Researcher: The target is a bacterial small RNA 2'-O-methyltransferase, possibly just one domain: MLHGALTNRDRRLAGFDAAGVVEVIEHIDPPMLDAFASALFGAARPKTIVLTTPNVEYNAKFEAPHGHRLRHADHRFEWSRAEFEAWAREMADRFRYELRIDGIGDSDPEFGPPTQMAVFTCS

The starting design is an 82-residue minibinder: MSLEEEKLETVRRVFEAIARRRGYGRLEVSPRLEEEEPDGSVRRLKNPAGIWLPRKDDDGRPVLKMLFPDDRLVDIRVRRAR

Co-folded model of the target and the binder:
């Protein structure tokens, strides 16, 4: 997976008032994630951004007998709900978006939903 | 729910959140996502991961473009449900 080549002045995003970022950030090398966020939230700055990523806590339900693993070998990371919320709040604060966090999929009482969703809006 | 069904539900939820906020109205996402090739033929979209860019065409109908990891920007068919 080679996603994450978004630049601060990526013209392909020009003119769109919304973007859905579906299962992308977990494929970005962590040192590059801030650059990706700046290009999306800062430069392109759609009025609505909806972003999803796996919930690592839910992986316990897929666990083989010998321990926890990332959901896919090509993920660079997967976040807990607390980690995702912290990152999303930092993006919302830094780039002046409002934030709402939801789950996608059948939620487990202990581990939460399999997929996390953040909705960013600005005027 | 199977992995395929979870991916479709994710796309549905993302599109609904966008459409509600940006004024596209309520849309029904087909049970399989389809991308349209330049020659007008269609094929199933197997992996919905990527950046989705909604817009309206000249008739006011919603059109989704998807930026794939290999930098392709592709029209994706959606259905309007009311």
């Amino acid at each position: 997976m080679l996603h994450g080549a978004l630049t601060n002045r990526d013209r392909r995003l020009a003119g769109f008032d919304a973007a859905g970022v579906v299962e992308v950030i977990e494929h970005i090398d962590p040192p590059m994630l801030d650059a990706f966020a700046s290009a999306l939230f800062g430069a392109a700055r759609p009025k609505t951004i909806v972003l999803t990523t796996p919930n690592v806590e839910y992986n316990a339900k897929f666990e083989a007998p010998h321990g926890h693993r990332l959901r896919h070998a090509d993920h660079r990371f997967e976040w807990s709900r607390a980690e995702f919320e912290a990152w999303a709040r930092e993006m919302a604060d830094r780039f002046r978006y409002e934030l709402r966090i939801d789950g996608i999929g059948d939620s487990d009482p202990e581990f939460g939903p399999p997929t996390q969703m953040a909705v960013f809006t600005c005027s | 729910m199977s992995l395929e069904e979870e991916k479709l539900e994710t796309v549905r939820r993302v599109f609904e959140a966008i459409a509600r906020r940006r004024g596209y109205g309520r849309l029904e996402v087909s049970p399989r996502l389809e991308e349209e090739e330049p020659d007008g033929s269609v094929r199933r979209l197997k992996n919905p991961a990527g950046i989705w860019l909604p817009r309206k065409d000249d008739d006011g109908r919603p059109v989704l473009k998807m930026l794939f990891p290999d930098d392709r920007l592709v029209d994706i068919r959606v259905r309007r449900a009311r």

Where do they meet?

Modeller: The binder's first helix lies against target Val22, Val50 and Ile104, while its third strand pairs with the backbone of target Gly20 and Val22. All structures and binding effects here are computed, not measured.

Researcher: What would you expect binder Ile18 to Leu with Ala49 to Lys to do?

Modeller: Probably weaken binding greatly. Ile18, in the helix, packs on target Ala18 and Val50, and Ala49, in a loop, on target Glu23. The variant has no reliable pose, and neither mutation can be singled out.

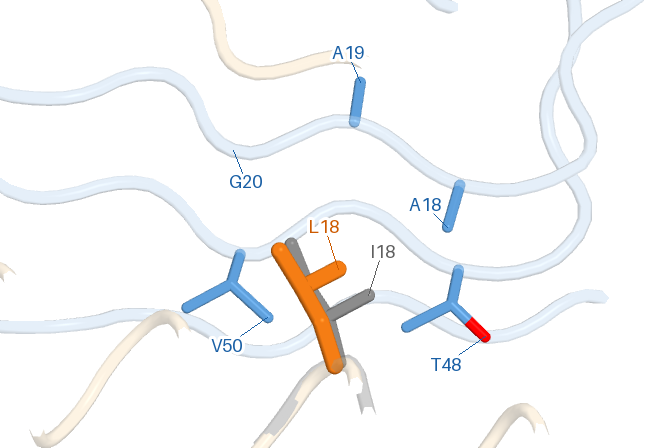
Ile18 to Leu near target Ala18 and Val50, with the old side chain gray, the new orange and the target blue. In every panel, a dashed line is a polar contact in that particular model; some don't hold up in repeat predictions, and the text doesn't count them.

Researcher: What's the likely effect of Arg13 to Gly with Leu53 to Thr?

Modeller: Likely a large loss, with no dependable pose. Binder Arg13 hydrogen-bonds to target Gly103's backbone, and Leu53 covers target Leu13, Phe16 and Ala19. Both replacements remove interface bulk, and glycine may also loosen the helix.

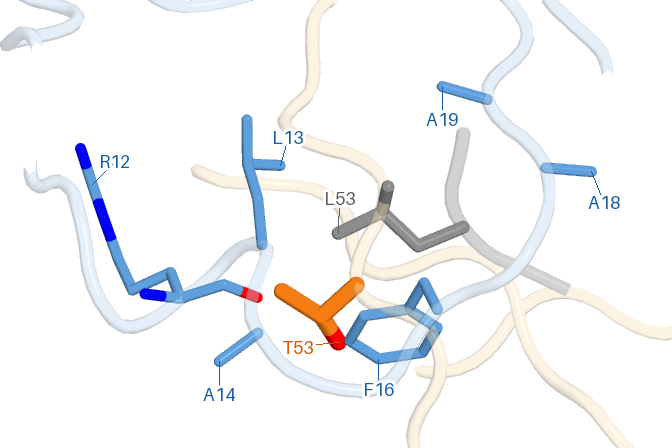
Leu53 to Thr, laid onto the earlier pose, near target Leu13 and Phe16.

Researcher: Does Gly50 to Val damage binding?

Modeller: It does; predicted binding suffers. Binder Gly50 pairs with target Val22's backbone. Valine instead touches target Leu6, and the strand's hydrogen bonds shift to binder Ala49 and Ile51. A side chain here apparently pushes the strand out of register.

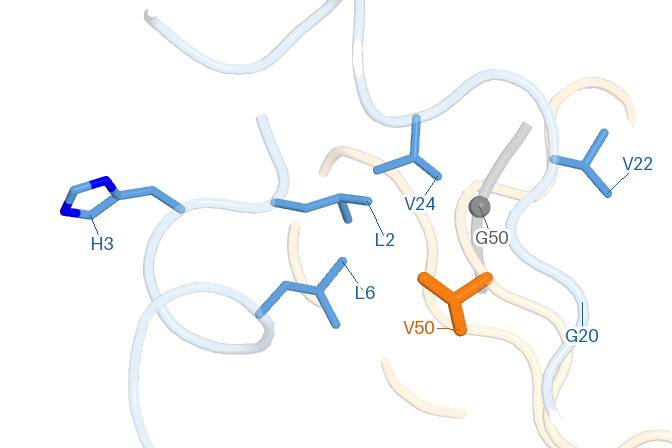
Gly50 to Val near target Leu6, Gly20 and Val22.

Researcher: Up, down or flat for Tyr24 to Ile with Leu53 to Phe?

Modeller: Down, in the prediction. Binder Phe53 keeps leucine's partners, but Ile24 loses tyrosine's faint loop contact with target Asp17. Binder Arg13 also leaves target Met117. Either mutation could be responsible.

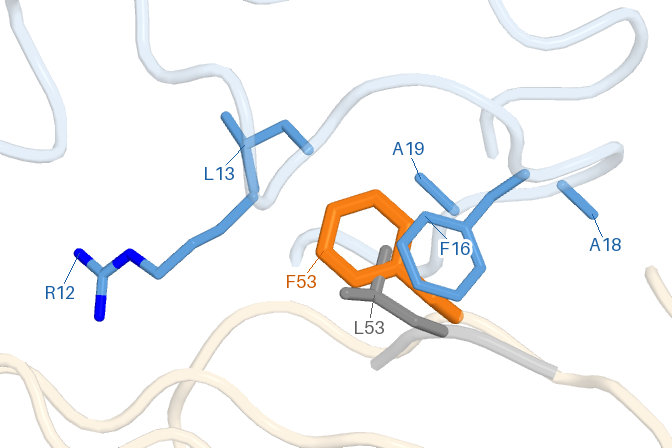
Leu53 to Phe near target Leu13, Phe16 and Ala19.

Researcher: Is Thr10 to Ile with Val14 to Ile better, worse or the same as the running best?

Modeller: Predicted worse. Binder residue 10 trades target Thr52 for Thr115, residue 14 trades target Val22 for Thr52, and binder Ala17 leaves target Val50. Enlarging both helix neighbours together may shift the helix.

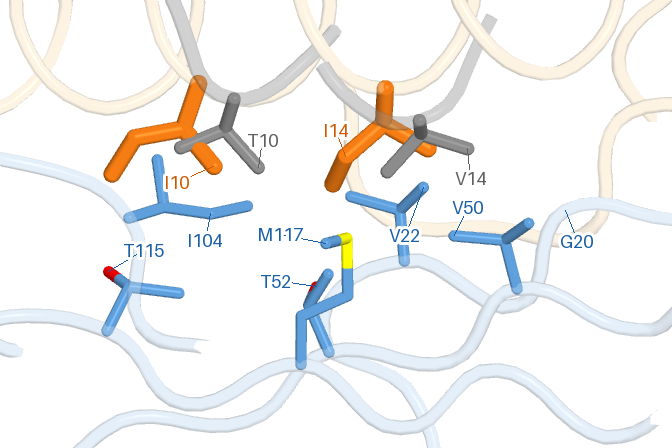
Thr10 to Ile and Val14 to Ile near target Val22, Val50, Thr52 and Ile104.

Researcher: What would you expect from Ala17 to Asn?

Modeller: Probably weaker binding. Binder Ala17 rests on target Val50, whereas asparagine finds no lasting partner, and binder Arg13 loses its hydrogen bond to target Gly103. A polar amide seems ill-suited to this greasy spot.

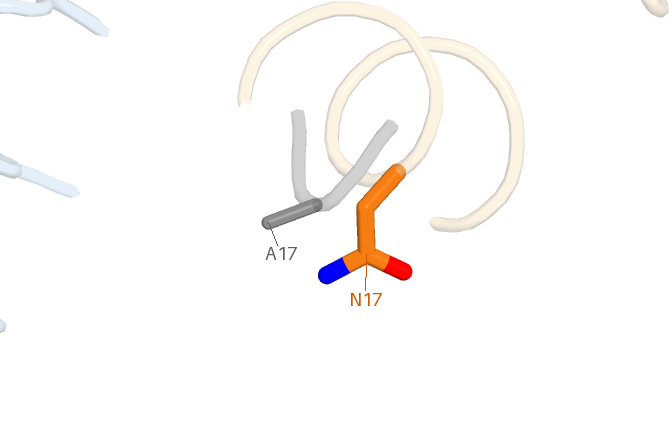
Ala17 to Asn, with the old binder laid onto the new pose and no target residue close enough to draw.

Researcher: What's the likely effect of Pro48 to Ile with Leu53 to Met?

Modeller: Likely a large loss, leaving no trustworthy pose. Binder Pro48 only grazes target Val22 but may shape the loop before the strand. Methionine is hydrophobic like leucine, though more flexible. The contacts don't settle the cause.

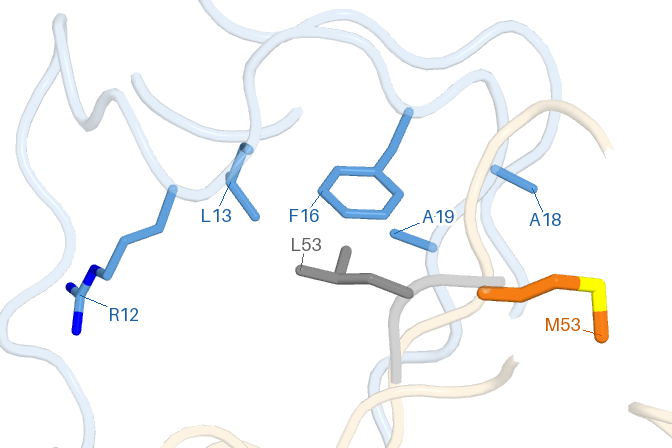
Leu53 to Met, laid onto the earlier pose, near target Leu13 and Phe16.

Researcher: Does Thr10 to Ser damage binding?

Modeller: It does; predicted binding suffers badly, and the pose becomes uncertain. Binder Thr10 packs on target Thr52 and Ile104. Serine lacks only its methyl group, suggesting that nonpolar bulk matters here.

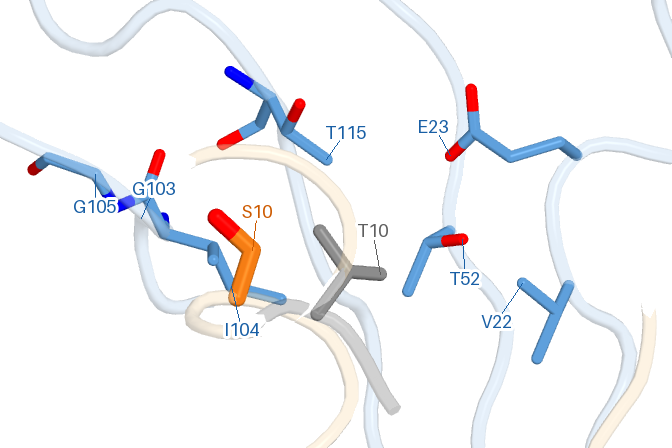
Thr10 to Ser, laid onto the earlier pose, near target Thr52 and Ile104.

Researcher: Up, down or flat for Val14 to Asn with Ala49 to Pro?

Modeller: Far down in the prediction, with no convincing pose. Asparagine replaces a binder valine that packs on target Val22 and Val50, while proline constrains the loop beside the pairing strand. Either could be costly.

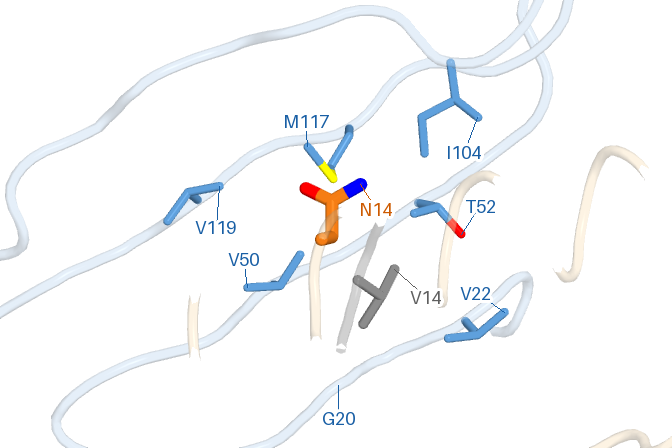
Val14 to Asn, laid onto the earlier pose, near target Val22 and Val50.

Researcher: How does Ala17 to Val with Pro54 to Val compare with the running best?

Modeller: Predicted better, so both carry forward. Binder Val17 reaches beyond target Val50 to Met117 and Val119. Binder Pro54 merely packs on target Ala18; valine, which has the backbone NH that proline lacks, hydrogen-bonds with the backbones of target Asp17 and Ala18. Fuller packing and longer strand pairing may both contribute.

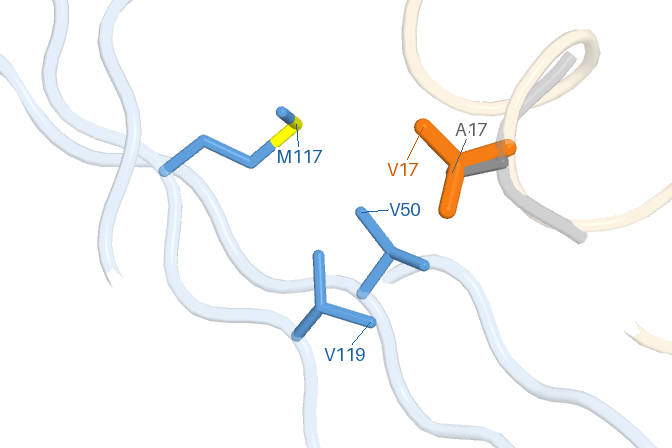
Ala17 to Val near target Val50, Met117 and Val119.

Researcher: What would you expect from Thr10 to Ile with Asp71 to Gly?

Modeller: Probably stronger binding, and this becomes the running best. Binder Ile10 keeps target Thr52 and adds Val22, Glu23, Ile104 and Thr115. In the binder's fifth strand, Gly71 retains a backbone hydrogen bond to target Arg12, giving up the salt bridge but escaping like-charged target Asp10. Ile10 previously lost alongside Ile14, so context may matter, or Gly71 may supply the gain.

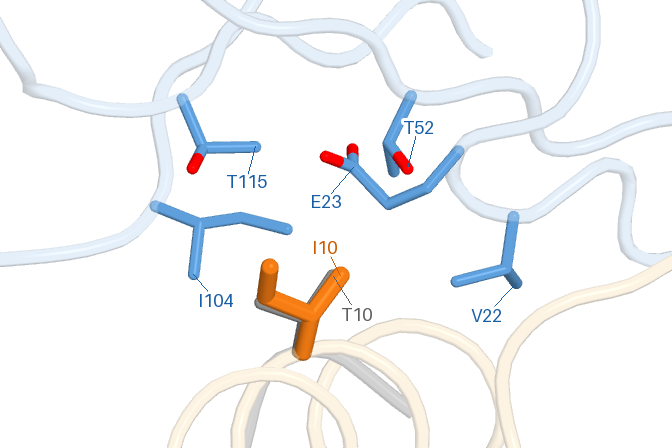
Thr10 to Ile near target Val22, Glu23, Thr52, Ile104 and Thr115.

Researcher: What's the likely effect of Glu6 to Arg?

Modeller: Likely a gain, and it carries forward. Neither side chain at this binder helix position holds a steady target contact. Binder Ala49 regains target Glu23, but the contacts don't really explain the improvement.

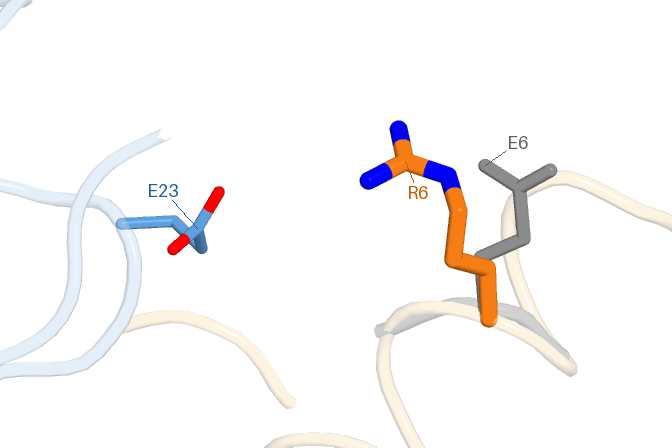
Glu6 to Arg with target Glu23.

Researcher: Does Arg21 to Asn with Arg22 to Leu damage binding?

Modeller: It does; predicted binding falls. At the binder helix's end, Asn21 hydrogen-bonds to target Thr48 and avoids arginine's like-charge encounter with target Arg100. But Leu22, though touching target Asp17 and Ala18, cannot keep the salt bridge to Asp17, which may outweigh that relief.

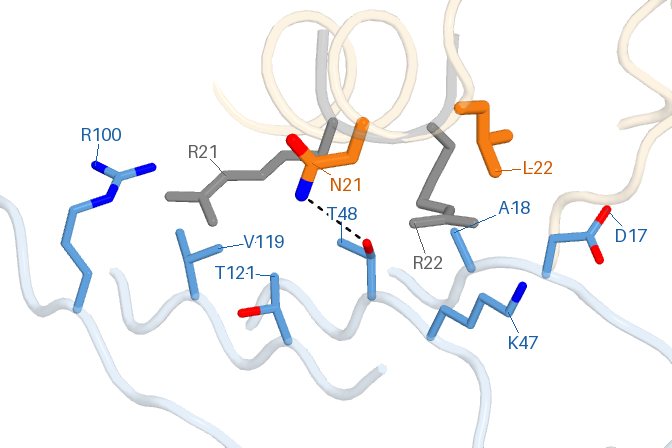
Arg21 to Asn and Arg22 to Leu near target Asp17, Thr48 and Arg100.

Researcher: Up, down or flat for Arg22 to Leu with Phe68 to Arg?

Modeller: Down, as modelled. Binder Phe68, in the fourth strand, brushes target His3 and Ala5; arginine holds nothing. Binder Arg22's salt bridge and Tyr24's hydrogen bond to target Asp17 both vanish. Leu22 is again a suspect, though never tried alone.

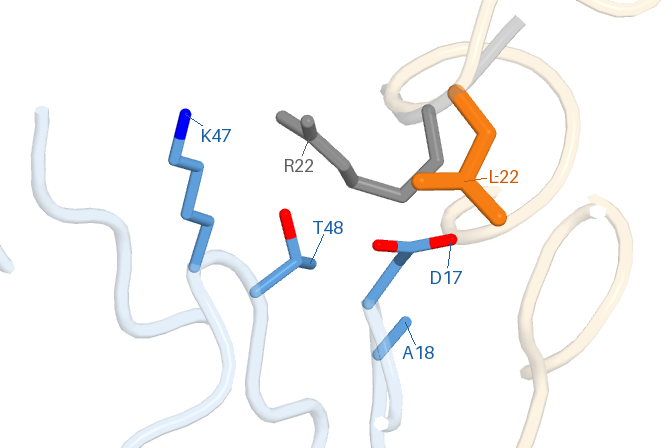
Arg22 to Leu near target Asp17, Lys47 and Thr48.

Researcher: How does Ile18 to Thr with Gly71 to Asp compare with the running best?

Modeller: Predicted far worse. Binder Asp71 restores the salt bridge to target Arg12, but Thr18 only skims target Ala18, where isoleucine packs, and binder Arg22 loses its bridge to target Asp17. A less hydrophobic helix face may contribute, as may undoing Gly71.

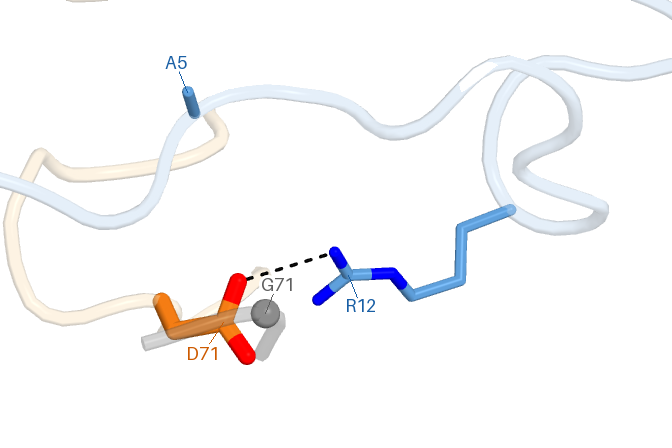
Gly71 to Asp near target Ala5 and Arg12.

Researcher: What would you expect from Val54 to Trp with Arg72 to Trp?

Modeller: Probably weaker binding. Binder Trp54 keeps the backbone bonds and adds packing on target Ala18 and Ala19, while Trp72 loses arginine's slight touch on target Arg12. Binder Arg22's salt bridge disappears again, perhaps displaced by the added bulk.

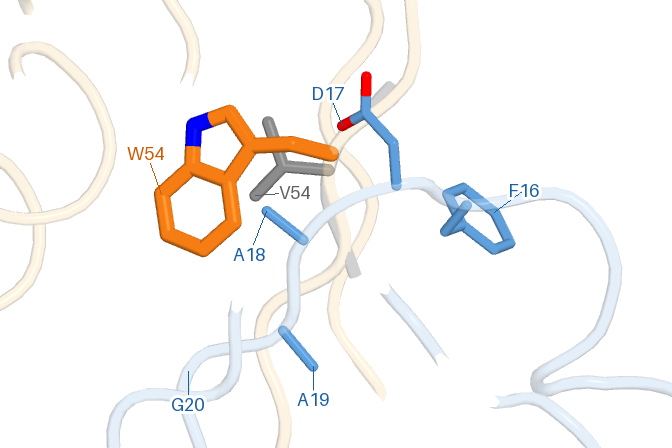
Val54 to Trp near target Asp17, Ala18 and Ala19.

Researcher: Which design is best overall?

Modeller: The one combining Glu6 to Arg, Thr10 to Ile, Ala17 to Val, Pro54 to Val and Asp71 to Gly. Its interface is confidently modelled, and it is predicted to bind far better than the start: MSLEERKLEIVRRVFEVIARRRGYGRLEVSPRLEEEEPDGSVRRLKNPAGIWLVRKDDDGRPVLKMLFPDGRLVDIRVRRAR

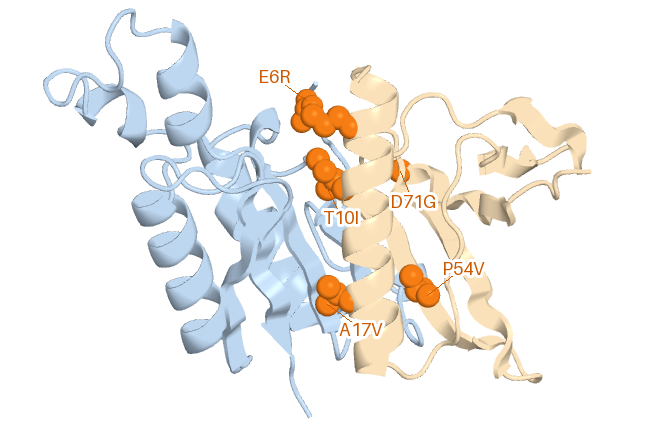
The final complex, target pale blue and binder pale orange, with side chains that differ from the start as orange spheres.

Researcher: What does this target want from a binder?

Modeller: The predictions favor a hydrophobic helix face, binder Ile10, Val14, Val17 and Ile18, over target Ala18, Val22, Val50, Ile104 and Met117. Beside it they favor a strand pairing with the target's backbone through binder Gly50, Trp52 and Val54, with Leu53 covering target Leu13 and Phe16. Binder Arg13 and Arg22 supply salt bridges to target Asp102 and Asp17, and Arg6 helps for unclear reasons. The bridge from binder position 71 appears dispensable.

The clearest things to avoid, each shown by a single mutation, are serine at binder position 10, asparagine at 17 and valine at 50. More tentatively, since these come in pairs, the predictions disfavor polar residues at 14 or 18, replacing Leu53, and losing Arg22's salt bridge.